An antibody Fv against a bacterial anti-sigma factor antagonist

The surface that this antibody covers on its target, a bacterial anti-sigma factor antagonist, is made of both loops and helices. The loops present acidic side chains, neighbouring histidines and a phenylalanine, while the helices add a mixture of small, aliphatic and charged residues. All structures and changes in binding described here are computed, not measured.

Target sequence: MQLDIKNENGTSVAYISGEIDHHNAADLRSQLDRYIISSRPSQLVIDLEGITFMDSSGIGLIMGRSKLMKTCGGRLSVHSPQPYIRRVLKLSGIERIVSIT

Starting design: VH: EVQLLESGGGLVQPGGSLRLSCAASGFTVSTSHMSWVRQAPGKGLEWVSSISGKRGFIYYADSVKGRFTISRDNSKNTLYLQMNSLRAEDTAVYYCARMNLGGSDDDPNSDVWGQGTTVTVSS VL: QAVLTQPASLSASPGASASLTCTLRSGLNVGLYNIYWYQQKPGSPPQYLLRYFSDLHKQQGSGVPSRFSGSKDASANAGILLISGLQSEDEADYYCMIFDDMSTVFGGGTKLTVL

Co-folded model of the target and the binder:
Amino acid sequence: MQLDIKNENGTSVAYISGEIDHHNAADLRSQLDRYIISSRPSQLVIDLEGITFMDSSGIGLIMGRSKLMKTCGGRLSVHSPQPYIRRVLKLSGIERIVSIT
Amino acid sequence: EVQLLESGGGLVQPGGSLRLSCAASGFTVSTSHMSWVRQAPGKGLEWVSSISGKRGFIYYADSVKGRFTISRDNSKNTLYLQMNSLRAEDTAVYYCARMNLGGSDDDPNSDVWGQGTTVTVSS
Amino acid sequence: QAVLTQPASLSASPGASASLTCTLRSGLNVGLYNIYWYQQKPGSPPQYLLRYFSDLHKQQGSGVPSRFSGSKDASANAGILLISGLQSEDEADYYCMIFDDMSTVFGGGTKLTVL
């Protein structure tokens, strides 16, 4: 699992690649929280193009960071999930809370 | 060869303390998801505590929060469980485990359990 | 309500199949979890059998016979351990387990008797 965060024209984009599971979720959460709290972006995009597996730990990570972003006055969205990951996101019902494109 | 060996169990009075140790060989404790799991006589498995990854993220079951402390010594490749304010319901066999976390590239041998150490809390 | 519910006991004949269920409580969706299965015989630590998330994401434990397999019943919100071709040595306690948020949760266990 790798994480790379870039600021592109006022939007922060977190590129995540590999698998999101209980092995790496805590560290990924910690890194995203530090970034959100320190940088306070108005928009944070979680880019999932490089993600090949995600379970409930990834759902919880996205929901928790969505709540944190809202508390900081910003918005979180999810971009580019592969078909399998899009199905996991739909099964969780998270699209009712977080924009997915 | 991957092995876990628990020690430090024994008989203790209520309110007492014990420190369990789990010596690991064949892998690195500091980069693994390590857990203590207990089993009371005739009962099922109950998760107690975990410490995970290089940054050492720590988790506790509600039943032990504030009384038990998980730690590790990376130079000795050893996991510890400090148990304070022991109660009769803490009587169990305590297992040390490295748990498989479910990645697609996980080694099917990555889930490893020790033989357990017995803790008896009795007056 | 317990997070994971397993029937306390199950009996089956040699050569038959046993289907062991692990039901998640209301509010959890079985489709979002790896369901881990462990076998435990008296006097021994648990042994990892397998995990099942989906047909594309599953793992058989090393040395575990292929007659052990995992699946899910979404309508029952349950993970399933199927043991086919039952042998006398399959008589044991079976536990399911999940990682739920920052916790690890075991089911209460099912004692499988082979008669």

Binder residues carry the prefix H: for the heavy chain or L: for the light chain, and target residues have no prefix. Numbering runs sequentially along each chain and follows no antibody convention.

In the starting design, CDR-H2 lies against the helix bearing Asp27 and Ser30, and CDR-H3 meets Glu19, His22 and His23. On the light chain, CDR-L1 covers Ser56, Leu91 and Ser92, CDR-L2 rests on the target's Phe53, and CDR-L3 reaches His22. Each candidate is made from, and compared with, the working design, meaning the best design up to that point.

1. The first candidate changes L:Phe53 to Val and L:Ser54 to Asn in CDR-L2. L:Phe53 lies against the target's own Phe53 and against Asp55, whereas L:Ser54 has no lasting contact. The double change is predicted to hurt binding severely, and the starting design is kept. The variant cannot be placed reliably on the target. A plausible cause is that valine is too short to cover the surface under the aromatic ring, although the asparagine may contribute.

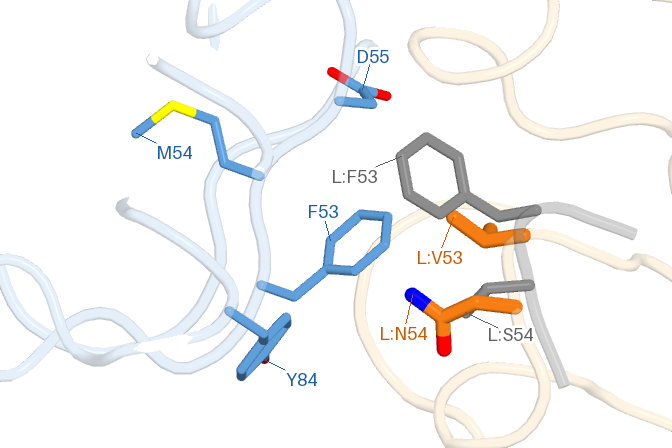
L:Phe53 to Val and L:Ser54 to Asn, with old side chains in gray, new ones in orange, and target residues Phe53, Met54, Asp55 and Tyr84 in blue. The close-ups each come from a single predicted structure, whose polar contacts are dashed; a bond that most other predictions lack is treated as absent in the text.

2. In CDR-L3, the mutation L:Phe99 to Tyr adds a hydroxyl to a ring that rests on His22. Against the target, this makes for an essentially unchanged binder in the prediction, and it is not carried forward. Tyrosine keeps the His22 contact, which suggests that the ring does the work and the hydroxyl adds little. Elsewhere, H:Arg55 loses its hydrogen bond to Ser30.

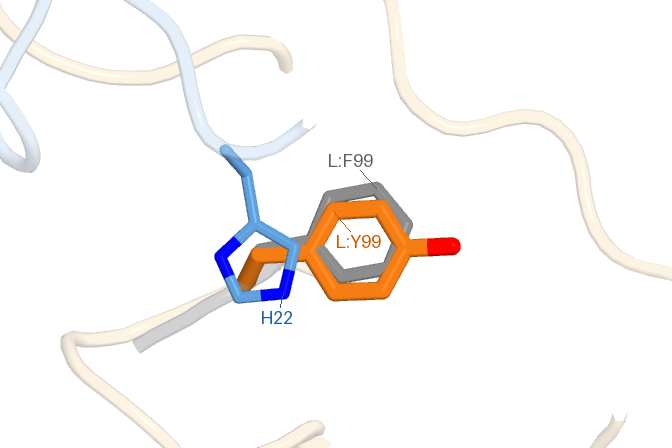
L:Phe99 to Tyr beside the target's His22.

3. The mutation H:Ser104 to Gly removes a side chain from CDR-H3, where the serine hydrogen-bonds to Glu19 through both its backbone and its hydroxyl. Set against the working design, the variant is modelled as a roughly equivalent binder, so serine stays. The backbone bond survives, while H:Arg55 settles against Asp27 and lets go of Ser30. The hydroxyl appears dispensable, perhaps because water can satisfy the carboxylate about as well.

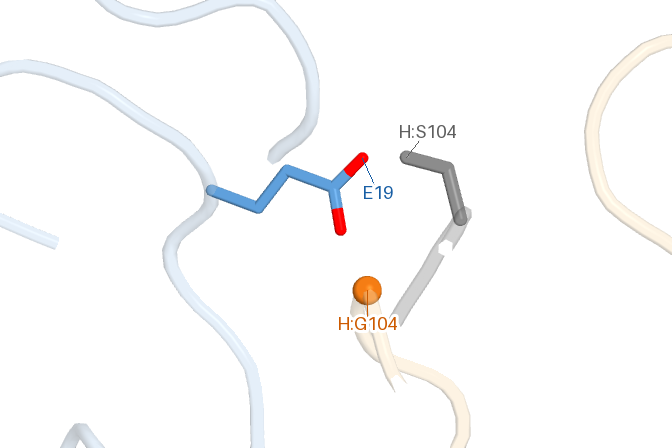
H:Ser104 to Gly beside the target's Glu19.

4. This candidate combines L:Ser54 to Asp with L:His57 to Phe, both in CDR-L2. The serine has no regular partner, and the histidine sits against the target's Phe53 and Tyr84. The pair sharply reduces predicted binding and is set aside. No dependable bound structure emerges. The aspartate may be unwelcome near an acidic surface, or the phenyl ring may lack a useful polarity of histidine, but the two effects cannot be separated.

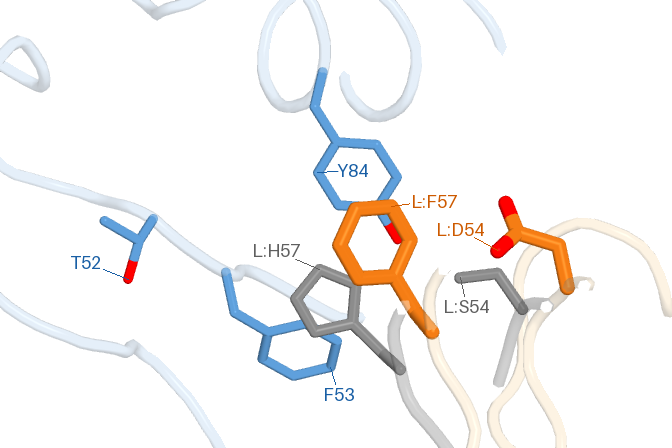
L:Ser54 to Asp and L:His57 to Phe, laid onto the working design's pose, with target residues Thr52, Phe53 and Tyr84.

5. Here L:Phe53 to Ile accompanies L:Phe99 to Ser. The first ring covers the target's Phe53 and Asp55, and the second touches His22. Together the mutations make for a far worse predicted binder, and both phenylalanines stay. The bound arrangement is uncertain. Removing flat, broad side chains from separate parts of the interface probably costs packing that neither a branched isoleucine nor a small serine restores.

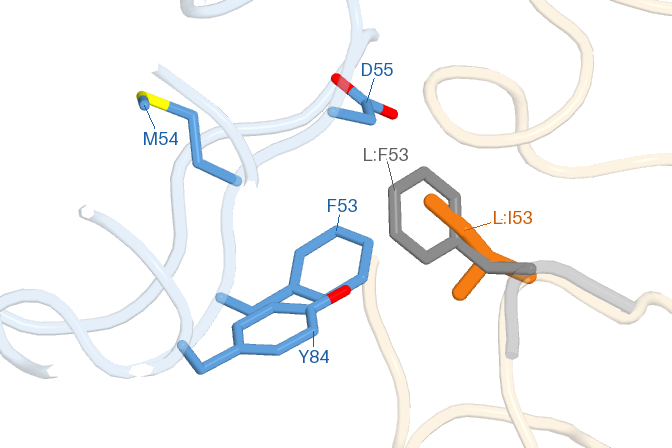
L:Phe53 to Ile among target residues Phe53, Met54, Asp55 and Tyr84.

6. The mutations are H:Leu101 to Met in CDR-H3 and L:Asn34 to Asp in CDR-L1. The leucine leans on His22 and His23, while the asparagine only grazes the target's Phe53 and Asp55. Beside the working design, the variant is expected to be a much weaker binder, and it is dropped. Its contacts cannot be assigned with confidence. Repulsion is a reasonable guess, since the new carboxylate would lie near Asp55, though the more flexible methionine could also carry a cost.

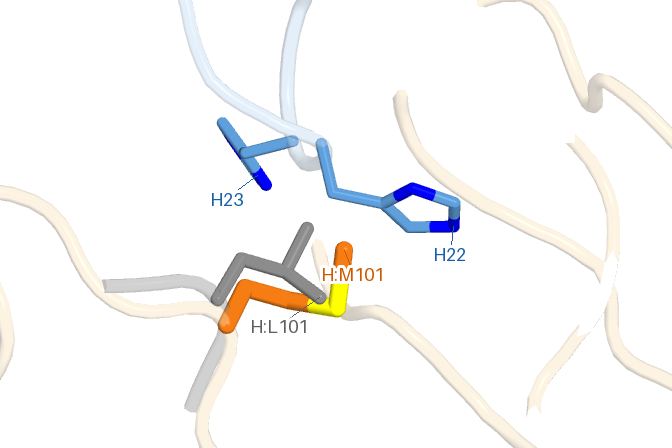
H:Leu101 to Met beside the target's His22 and His23.

7. This candidate pairs L:Tyr33 to Gln in CDR-L1 with L:Asp100 to Glu in CDR-L3. The tyrosine lies over Ser56, and the aspartate makes no persistent contact with the target. The change greatly weakens computed binding, leaving the working design as it is. There is no trustworthy complex to inspect. Ser56 may be better covered by a ring than by a flexible amide, or the longer glutamate may disturb its own loop.

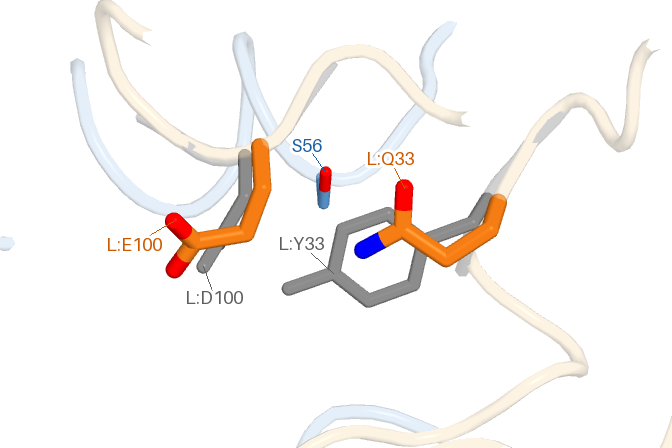
L:Tyr33 to Gln and L:Asp100 to Glu, with the target's Ser56.

8. The mutation H:Phe57 to Tyr comes with L:Phe53 to Arg. H:Phe57, in CDR-H2, lies along the helix at Ala26, Asp27 and Ser30, and L:Phe53 meets the target's Phe53 and Asp55. Against the target, the combination gives a far poorer binder by prediction and is not kept. The variant finds no well-defined placement. Arginine might in principle pair with Asp55, but the result is consistent with a need for the light-chain ring. A penalty from the tyrosine hydroxyl is also possible.

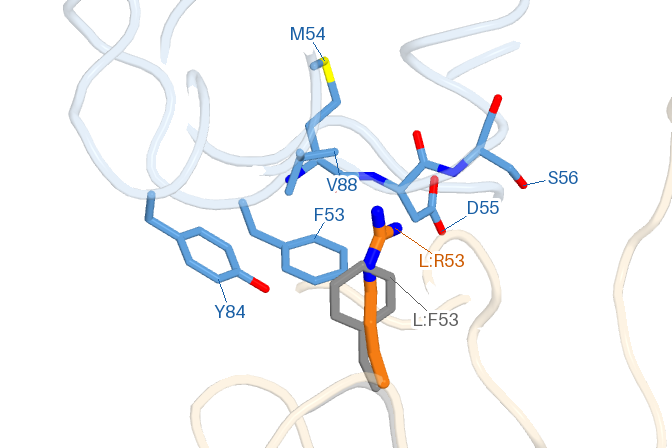
L:Phe53 to Arg, laid onto the working design's pose, with target residues Phe53, Met54, Asp55, Ser56, Tyr84 and Val88.

9. Here the mutations are H:Phe57 to Asn and L:His57 to Phe. The heavy-chain residue contacts Ala26, Asp27 and Ser30, and the light-chain residue contacts the target's Phe53 and Tyr84. Relative to the working design, the variant is a much weaker predicted binder, and it is discarded. Its position on the target is unresolved. Asparagine would cover less of the helix, but L:His57 to Phe also occurs in candidate 4, so either mutation could be responsible.

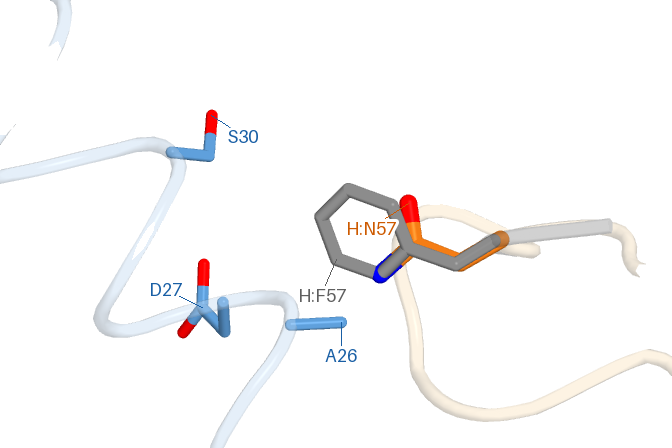
H:Phe57 to Asn, laid onto the working design's pose, with target residues Ala26, Asp27 and Ser30.

10. The mutation H:Arg55 to Tyr alters a CDR-H2 residue in mixed surroundings. The arginine forms a salt bridge with Asp27 and a hydrogen bond to Ser30, yet lies near the like charge of Arg34. The change is predicted to hurt binding, and arginine is retained. The tyrosine's contacts cannot be read reliably. In this design, giving up the attraction to Asp27 probably costs more than is gained by relieving repulsion from Arg34.

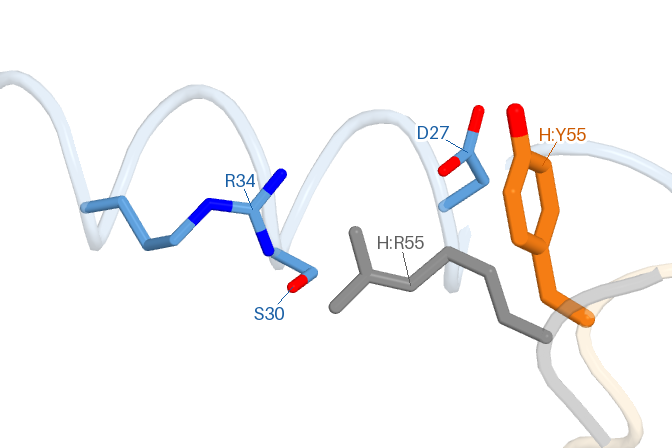
H:Arg55 to Tyr with target residues Asp27, Ser30 and Arg34.

11. In CDR-L1, L:Leu32 to Ile moves the branch point of a side chain that touches Ser56, Leu91 and Ser92. The residue also shares a backbone-to-backbone hydrogen bond with Ser56. The mutation makes for a better predicted binder, which becomes the working design. Isoleucine keeps these contacts and also reaches Val88. Nearby, L:Asn34 gains a hydrogen bond to Asp55, while on the heavy chain H:Arg55 loses its bond to Ser30. Since the two side chains are isomers, the gain likely comes from a closer match of shape to this nonpolar patch.

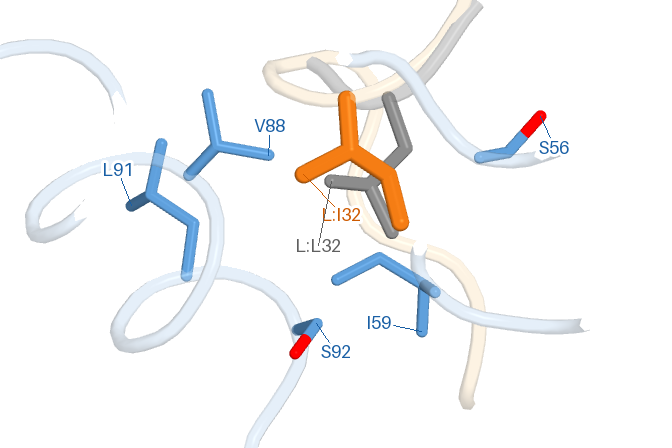
L:Leu32 to Ile among target residues Ser56, Ile59, Val88, Leu91 and Ser92.

12. This candidate joins L:Phe53 to Ile with L:Ser54 to Lys. In the working design, the phenylalanine contacts the target's Phe53, Asp55 and Tyr84, and the serine just brushes Tyr84. Set against that design, the variant is computed to be a far weaker binder and is not adopted. Isoleucine still meets Phe53 and Asp55, but Tyr84 now lies against the lysine, and L:Asn34 loses its bond to Asp55. Touching the same residues apparently does not reproduce the fit of the ring, although the lysine's share in the loss is unknown.

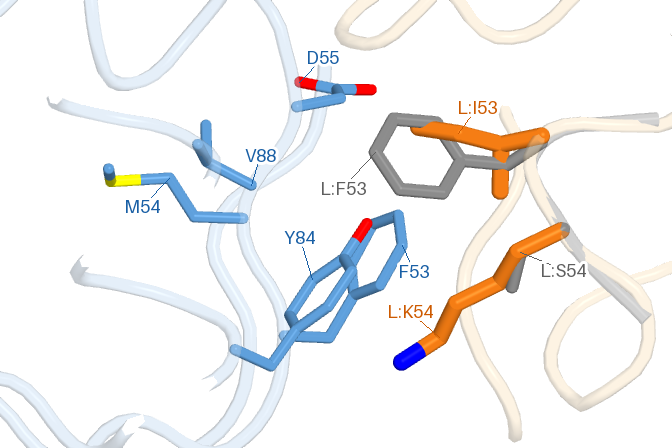
L:Phe53 to Ile and L:Ser54 to Lys, with target residues Phe53, Met54, Asp55, Tyr84 and Val88.

13. The mutation L:Ile32 to Tyr puts an aromatic ring where isoleucine contacts Ser56, Val88, Leu91 and Ser92. The change lowers modelled binding, so isoleucine stays. Tyrosine preserves the backbone bond to Ser56 and most of the packing, but touches Ile59 in place of Val88. Of leucine, isoleucine and tyrosine, only the favored isoleucine reaches Val88, suggesting that this fit matters more than bulk.

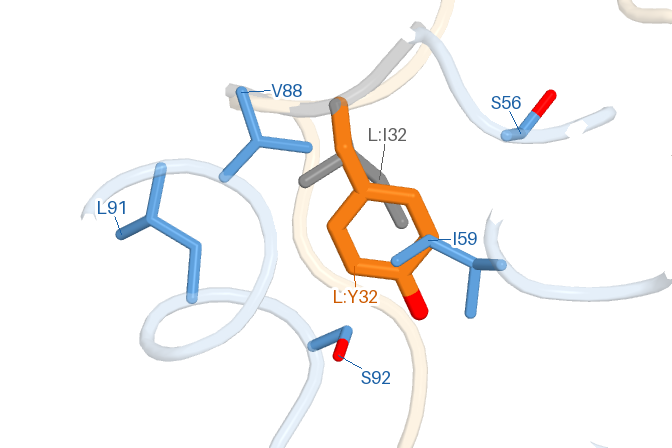
L:Ile32 to Tyr among target residues Ser56, Ile59, Val88, Leu91 and Ser92.

14. The mutations are H:Leu101 to Thr and L:Asn34 to Arg. The leucine rests on His22 and His23, and the asparagine hydrogen-bonds to Asp55. Compared with the working design, the variant is a stronger predicted binder, and both mutations are carried forward. Threonine stays against both histidines and adds backbone and side-chain hydrogen bonds to His23. Arginine gives up the Asp55 bond, lies against the target's Asp21 and Phe53, and forms a salt bridge with Asp21. Either mutation may supply the gain. The contrast with methionine and aspartate in candidate 6 suggests that this loop rewards hydrogen bonding and complementary charge.

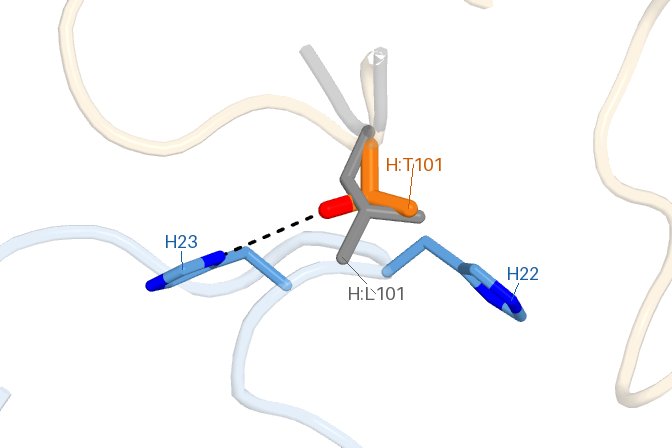
H:Leu101 to Thr beside the target's His22 and His23.

15. This candidate combines L:Tyr33 to His with L:His57 to Arg. The tyrosine covers Ser56, and L:His57 contacts the target's Phe53 and Tyr84. The change is predicted to help binding, and both mutations enter the working design. L:His33 keeps a ring against Ser56 and adds a hydrogen bond to it. L:Arg57 leaves Tyr84, remains against Phe53 and forms a salt bridge with Glu19. Each adds a polar interaction while retaining packing, which may explain the gain, though neither is tested alone.

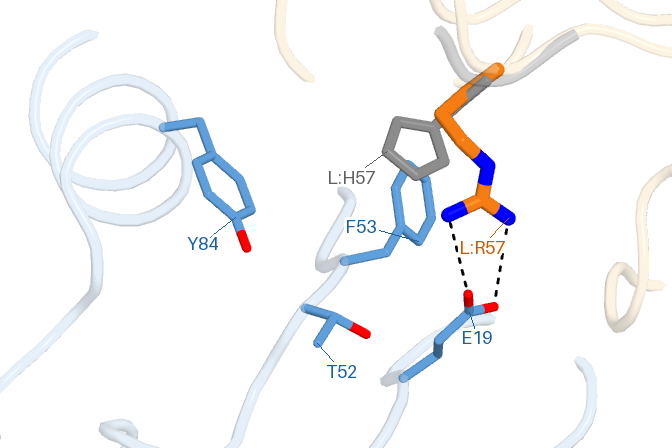
L:His57 to Arg with target residues Glu19, Thr52, Phe53 and Tyr84.

Candidate 15 is the best design of the series and is predicted to bind far better than the start. It carries H:Leu101 to Thr, L:Leu32 to Ile, L:Tyr33 to His, L:Asn34 to Arg and L:His57 to Arg, and its interface is modelled with confidence.

Final design: VH: EVQLLESGGGLVQPGGSLRLSCAASGFTVSTSHMSWVRQAPGKGLEWVSSISGKRGFIYYADSVKGRFTISRDNSKNTLYLQMNSLRAEDTAVYYCARMNTGGSDDDPNSDVWGQGTTVTVSS VL: QAVLTQPASLSASPGASASLTCTLRSGLNVGIHRIYWYQQKPGSPPQYLLRYFSDLRKQQGSGVPSRFSGSKDASANAGILLISGLQSEDEADYYCMIFDDMSTVFGGGTKLTVL

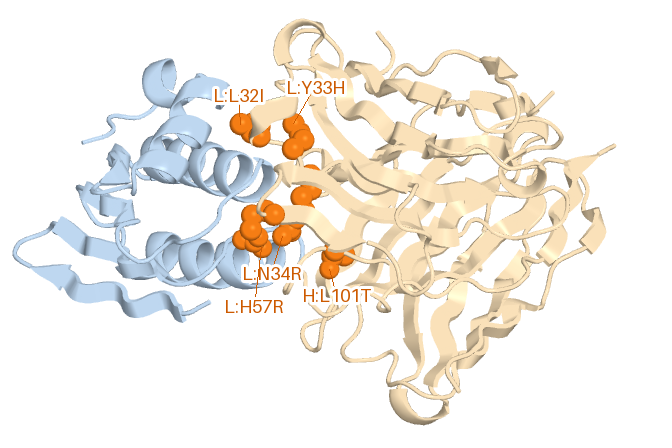
The whole final complex, with the target in pale blue, the binder in pale orange and the side chains that differ from the start as orange spheres.

On this target, the predictions favor close nonpolar packing combined with well-placed polar partners. The clearest preference, resting on single mutations, is for L:Ile32, whose branched side chain reaches Val88 while its backbone bonds to Ser56. They also favor keeping the ring of L:Phe53 against the target's Phe53 and Asp55. Every candidate that replaces it fares far worse, although each carries a second mutation. Aromatic rings likewise seem suited to the sites of H:Phe57, on the helix at Ala26, and L:Phe99, on His22, where tyrosine serves about as well.

Along the loop from Glu19 to His23, paired mutations point to positive charge and hydrogen bonding: L:Arg57 toward Glu19, L:Arg34 toward Asp21, and the small, polar H:Thr101 against His23. A ring that can hydrogen-bond, L:His33, suits Ser56. The final interface also has L:Asp101 in a salt bridge with Arg29 and L:Met102 against His22, Ala26 and Arg29, though neither position is varied. H:Arg55 is preferred to tyrosine in the starting design, but its bridge to Asp27 is absent from the final model, so its role there is uncertain.

The predictions argue against trading interface rings for small or flexible side chains and against tyrosine in place of L:Ile32. More tentatively, they disfavor phenylalanine at light-chain position 57 and new acidic residues facing the target's acidic loops.